The starting design was a 69-residue helical minibinder set against an alkylhydroperoxidase AhpD family core domain-containing protein from Amycolatopsis xylanica.

Target: MNKRIQLTPGTPGPYKAMLALSAEVHSYAENAGLGKLTVELVKLRASQMNGCAFCLDMHSHETLKLGEDPRRIFVLDGWRETELFSDEERAALALTEEITRIGETQSVSDAVYAEATSVLTEDQYRAVAWLAVVINSFNRLAVTSHKPLPRKA

Starting design: GLKEEIKKLLKIVDEDPEFYGAYMMQLLEIVAVDDKDALKIALKWYNGEYKSYDEFEKEMLKVLKEYLQ

Here is the predicted structure of the unmutated complex.
């Protein structure tokens, strides 16, 4: 894999602003009562869809620290096919998937919007949408730059 | 906070010298926002200027430990 100029350690000003935004969005999600594992699922799912290995490695570590069941991470790509995810989590996942695909579909469907707002409170819906936008932004920086995973060899 | 996460990382690495992952890099890069020594280490690593991962890891852990002071 070809090395590329890195976009986070070389641009501390923009990175600091993004970290501050992320912290505010996470605080908003907590205050809205969105589950801590739901937040991590949003980040994991967006990272899967964008193919961000660095992000998947990081967020998998974070969610396991919160007590996540590793099996839920292993099957996350097939979340629609199982009963392992709550109604809150399923609403968050569906919305996250469509936000992540906006560049391809140019839409978030009325059906997904209606389901999300029927299950989530208004503030929880806002939190999921903002989280999805923020994680997609981090995914884009890492994938664009071929951000490497550390290796001992 | 950040200092608590760094303490957790240092304990993990002490107990498992083979531990590595994006979590370590994330902590270094967050510290690097306001610490010029941490930034130099991160850039040197990404530029392929370390002789080995072990040399990089020693410098990274040193600067993270100093941040805790």
């Amino acid at each position: 894999m070809n090395k590329r100029i890195q976009l986070t350690p070389g641009t501390p000003g923009p990175y600091k602003a993004m970290l501050a935004l992320s912290a505010e969005v996470h605080s908003y999600a907590e205050n809205a009562g969105l589950g801590k594992l739901t937040v991590e699922l949003v980040k994991l799912r967006a990272s899967q869809m964008n193919g961000c290995a660095f992000c998947l490695d990081m967020h998998s570590h974070e969610t396991l620290k919160l007590g996540e069941d590793p099996r839920r991470i292993f099957v996350l790509d097939g979340w629609r096919e199982t009963e392992l995810f709550s109604d809150e989590e399923r609403a968050a996942l569906a919305l996250t998937e469509e936000i992540t695909r906006i560049g391809e579909t140019q839409s978030v469907s009325d059906a997904v919007y209606a389901e999300a707002t029927s299950v989530l409170t208004e503030d929880q819906y806002r939190a999921v949408a903002w989280l999805a936008v923020v994680i997609n932004s981090f995914n884009r920086l890492a994938v664009t730059s071929h951000k490497p995973l550390p290796r001992k060899a | 906070g950040l200092k608590e996460e760094i303490k957790k990382l240092l304990k993990i690495v002490d107990e498992d010298p083979e531990f590595y992952g994006a979590y370590m890099m994330q902590l270094l890069e967050i510290v690097a926002v306001d610490d010029k020594d941490a930034l130099k280490i991160a850039l040197k690593w990404y530029n392929g200027e370390y002789k080995s991962y072990d040399e990089f890891e020693k410098e990274m852990l040193k600067v993270l430990k100093e941040y805790l002071q």

The binder's second helix lay across target Y15, K16, L19, F54, D57 and M58. Its third helix met the target loop around P9, while its Y20 and Y53 reached the target's tail near K152. All structures here were modeled, so every effect on binding is a prediction.

The first mutant combined binder mutations E5->Y, Q26->F and E29->S. E5 had paired with target K65, Q26 had hydrogen-bonded to target Y15, and E29 had engaged target T8 and K147. The set was computed to be strongly unfavorable. No reliable pose emerged, perhaps because so much polar pairing went at once.

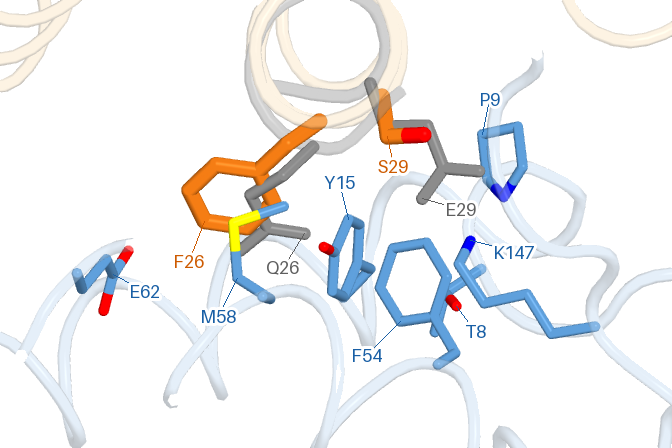
Binder E29->S and Q26->F near target T8, Y15, M58 and K147, with old side chains gray, new ones orange and target residues blue. The close-ups each come from a single predicted structure, whose polar contacts are dashed; some don't hold up in repeat predictions, and the text doesn't count them.

E29->K came next with Y46->R, replacing the partner of target K147 and a ring that lay against target Q6, P9 and P148. This was computed to be very unfavorable, with no dependable placement. Both new side chains were positive and may have repelled target K147.

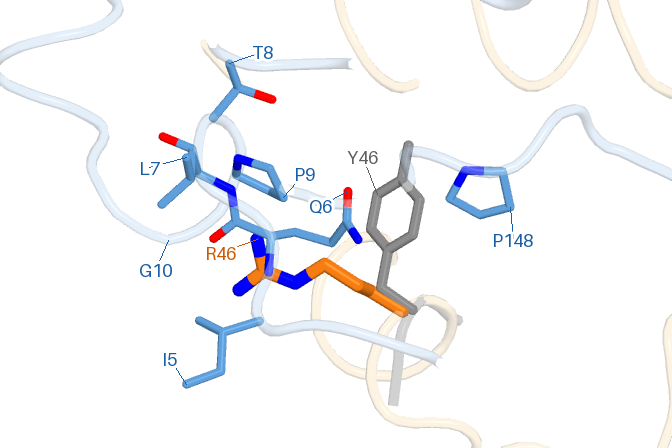
Y46->R near target Q6, P9 and P148, overlaid on the earlier pose.

G21->T, L39->P and Y46->H altered a glycine grazing target D57 and P150 and two residues resting on target P9. The result was computed to be highly unfavorable, and the pose was uncertain. Proline may have disturbed the third helix, though its effect was not isolated.

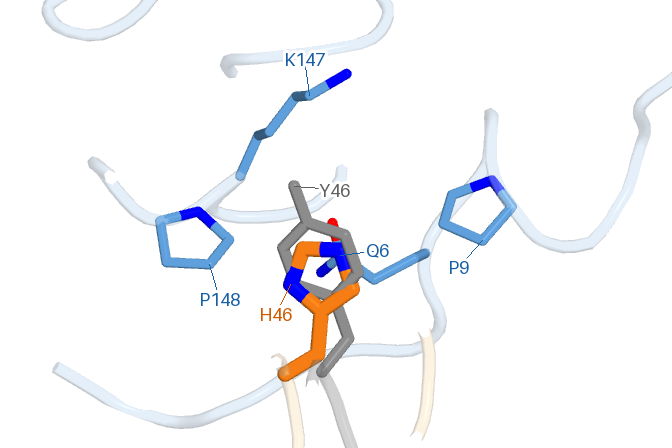
Y46->H beside target Q6, P9, K147 and P148.

Y46->H returned alongside E29->L and I30->L. Y46 and E29 had both bonded to target K147, and I30 had touched target L19. The trio was computed to be strongly unfavorable and gave no trustworthy pose. Leucine could not keep the salt bridge, and histidine probably lacked tyrosine's reach.

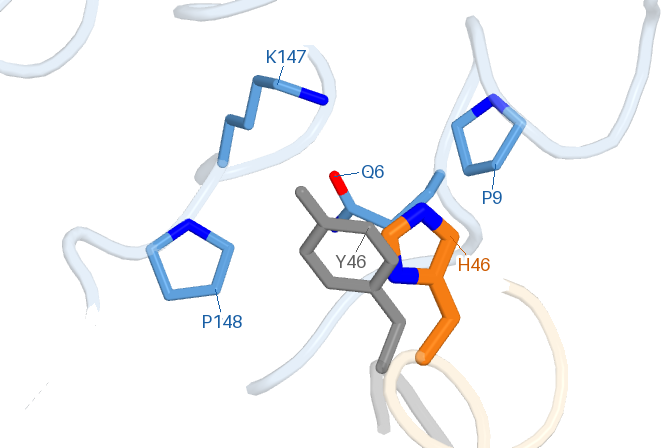
Y46->H near target P9 and K147, overlaid on the earlier pose.

In F19->M, Y20->F and A22->G, the old residues had contacted target H61, the target's P150 to K152, and target F54, D57 and M58, respectively. The mutant was computed to be unfavorable. Its placement was unresolved; glycine may have cost both packing and helix stability.

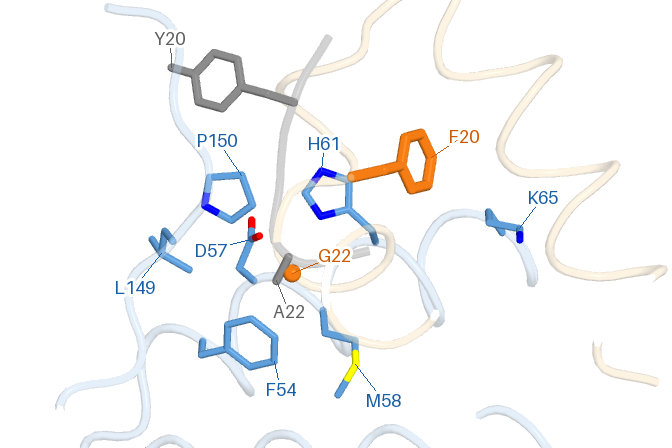
A22->G and Y20->F near target F54, D57, M58 and P150.

Y23->K and V33->I replaced a ring against target H61 and a valine against target Y15 and K16. The pair was computed to be favorable and became the running best. K23 only brushed target M58 and E62, while I33 kept valine's partners, perhaps filling the space better. The gain came despite lost salt bridges from binder E5 to target K65 and binder D34 to target K16.

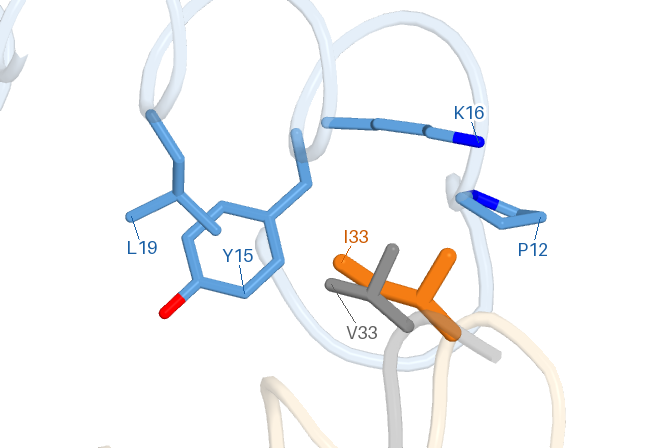
V33->I among target P12, Y15, K16 and L19.

Y20->H and I33->F then changed the ring on the target's tail and the new isoleucine beside target Y15 and K16. They were computed to be very unfavorable. H20 hydrogen-bonded to the backbone of target P150, and F33 spread across target P12 and L19 as well. However, binder L39 left target P9, and binder Y46 lost its bond to target K147, suggesting that the bulkier ring shifted the binder.

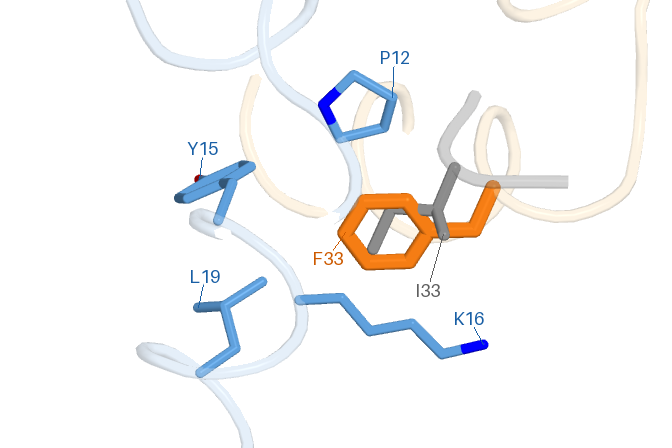
I33->F among target P12, Y15, K16 and L19.

E29->D, L39->M and L43->M shortened the acid paired with target K147 and replaced two leucines on target P9. Computed to be favorable, this mutant became the running best. D29 kept the salt bridge and lay against target P9 and Y15, without the hydrogen bond to target T8. M39 stayed on that proline, while M43 scarcely reached it. A closer fit around the loop was plausible, but no single mutation could be credited.

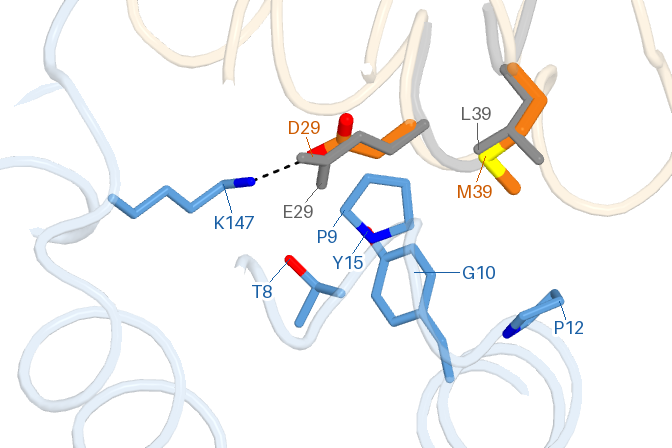
E29->D and L39->M near target T8, P9, Y15 and K147.

The next mutant carried A22->S, I30->K and I33->V. A22 had nestled against target F54, D57 and M58, and both isoleucines had touched target Y15. It was computed to be strongly unfavorable. S22 hydrogen-bonded to target D57 but lost F54 and M58; K30 lost target Y15, and V33 lost target P12. The polar bond apparently did not repay the missing packing.

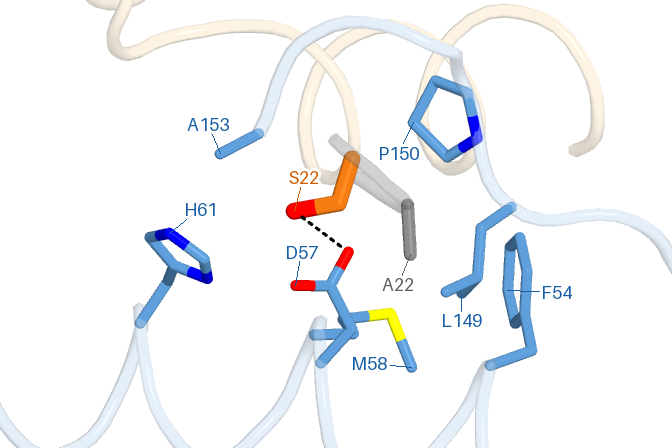
A22->S beside target F54, D57 and M58.

A22->D, I30->Y and M39->Q changed residues facing target D57, L19 and P9, respectively. The combination was computed to be highly unfavorable, with no settled pose. Placing an acid beside target D57 was one likely cost.

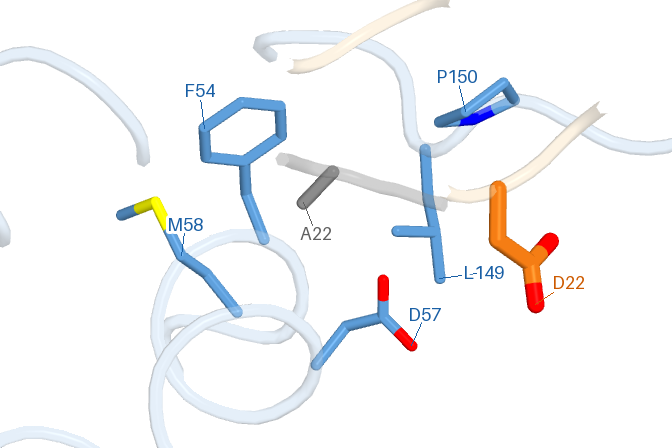
A22->D near target F54, D57 and M58, overlaid on the earlier pose.

G21->A and Y53->V replaced the glycine skimming target P150 and a ring lying along target P150, R151 and K152. These were computed to be unfavorable. A21 gained contact with target P150, but V53 held nothing consistently, probably being too short to reach the tail.

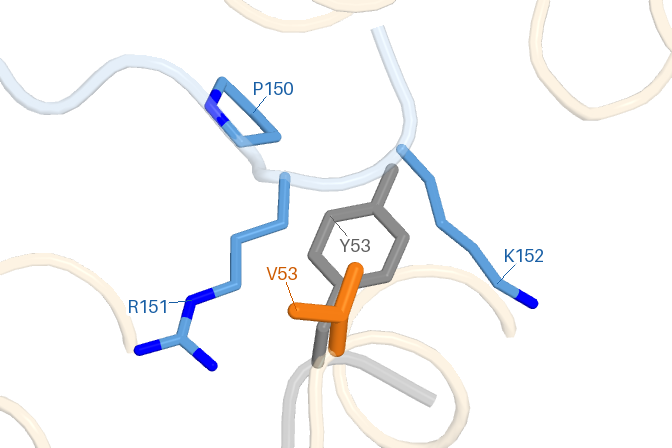
Y53->V near target P150, R151 and K152.

Y46->S and Y53->K exchanged the tyrosine over target Q6, P9 and P148 and the one along the target's tail. The effect was computed to be very unfavorable. S46 retained only target Q6, K53 hardly met target K152, and binder E57 lost its salt bridge to that lysine. Both sites seemed to need a broad ring.

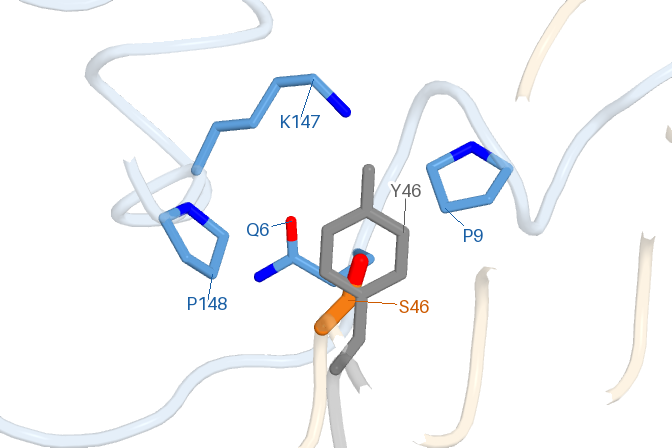
Y46->S near target Q6, P9, K147 and P148.

A22->R, A42->D and Y46->W altered the alanine against target F54, another just reaching target P9, and the tyrosine bonded to target K147. This set was computed to be strongly unfavorable and yielded no credible pose. Arginine may have crowded its site, and tryptophan lacked tyrosine's hydroxyl.

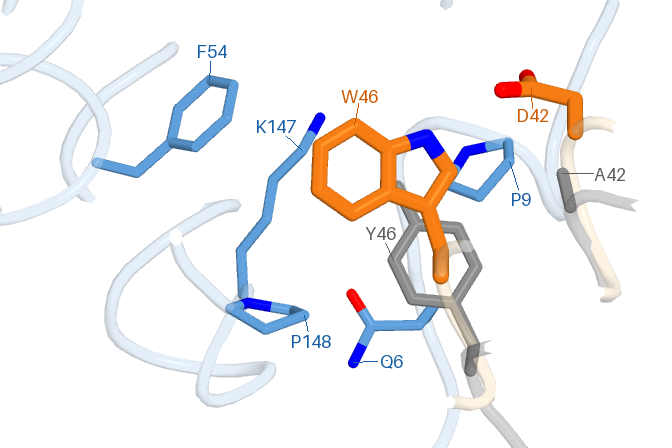
Y46->W and A42->D near target Q6, P9, K147 and P148.

With A32->K and E57->R, the binder gave up an alanine at the edge of target P9 and an acid paired with target K152. The mutant was computed to be very unfavorable. Its pose was uncertain, possibly because the charge reversal turned attraction into repulsion.

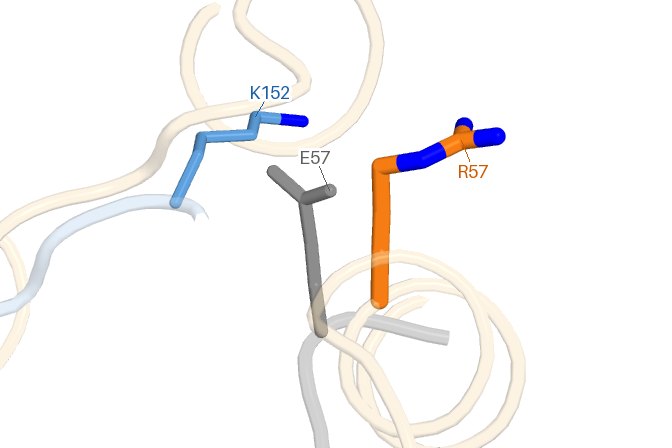
E57->R near target K152, overlaid on the earlier pose.

A22->L and E57->K replaced the alanine against target F54, D57 and M58 and that same acid. They were computed to be highly unfavorable, without a reliable placement. Crowding by leucine, repulsion from target K152, or both could have been responsible.

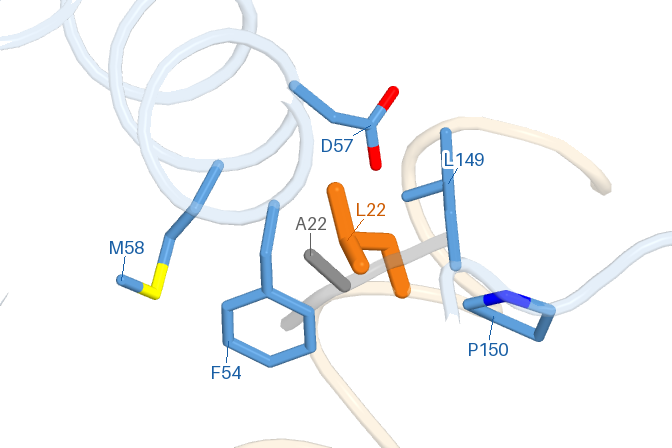
A22->L near target F54, D57 and M58, overlaid on the earlier pose.

I30->R and Y53->W changed the isoleucine on target Y15 and L19 and the ring along the target's tail. The pair was computed to be favorable and became the running best. R30 kept both partners, presumably through its aliphatic stem. W53 lay on target P150 and K152, though no longer R151, and binder M43 settled onto target P9. The wider ring may have suited the proline, but the contacts did not clearly explain the gain.

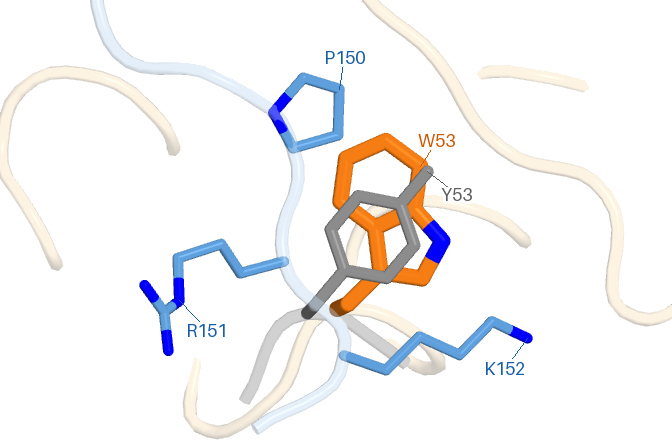
Y53->W beside target P150, R151 and K152.

P17->Y and D29->Q replaced a proline grazing target K152 and the acid bridging to target K147. This was computed to be strongly unfavorable, with no dependable pose. Losing the charge was a likely cause, although the binder's loop may also have needed its proline.

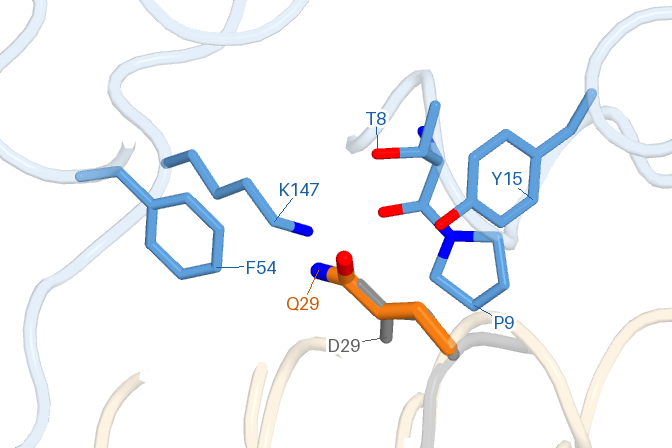
D29->Q near target P9, Y15 and K147, overlaid on the earlier pose.

The best design overall carried Y23->K, E29->D, I30->R, V33->I, L39->M, L43->M and Y53->W. It was computed to be far more favorable than the start, with a confidently modeled interface that included salt bridges from binder E18 and D34 to target K152 and K16.

Final design: GLKEEIKKLLKIVDEDPEFYGAKMMQLLDRVAIDDKDAMKIAMKWYNGEYKSWDEFEKEMLKVLKEYLQ

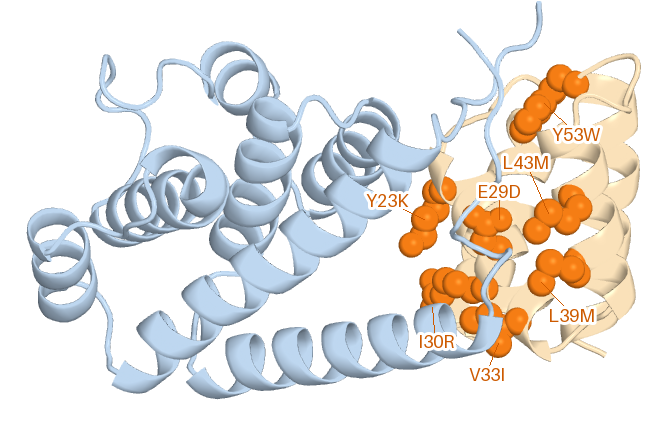
The final complex, with the target pale blue, the binder pale orange and side chains that differ from the start as orange spheres.

Because mutations always came in groups, the preferences at each position remained inferences. The predictions favored a small alanine at binder position 22 against target F54, D57 and M58, an acid at 29 facing target K147, and tyrosine at 46 over target Q6, P9 and P148. Along the target's P150 to K152, they favored aromatic rings, tyrosine at binder position 20 and tryptophan at 53, with an acid kept at 57. The best design also used arginine at 30 and isoleucine at 33 against target Y15, and methionines at 39 and 43 against target P9. The predictions argued against replacing binder A22 or Y46, removing the charge at 29, placing a bulky ring at 33, losing the ring at 53, or putting a positive side chain at 57 opposite target K152.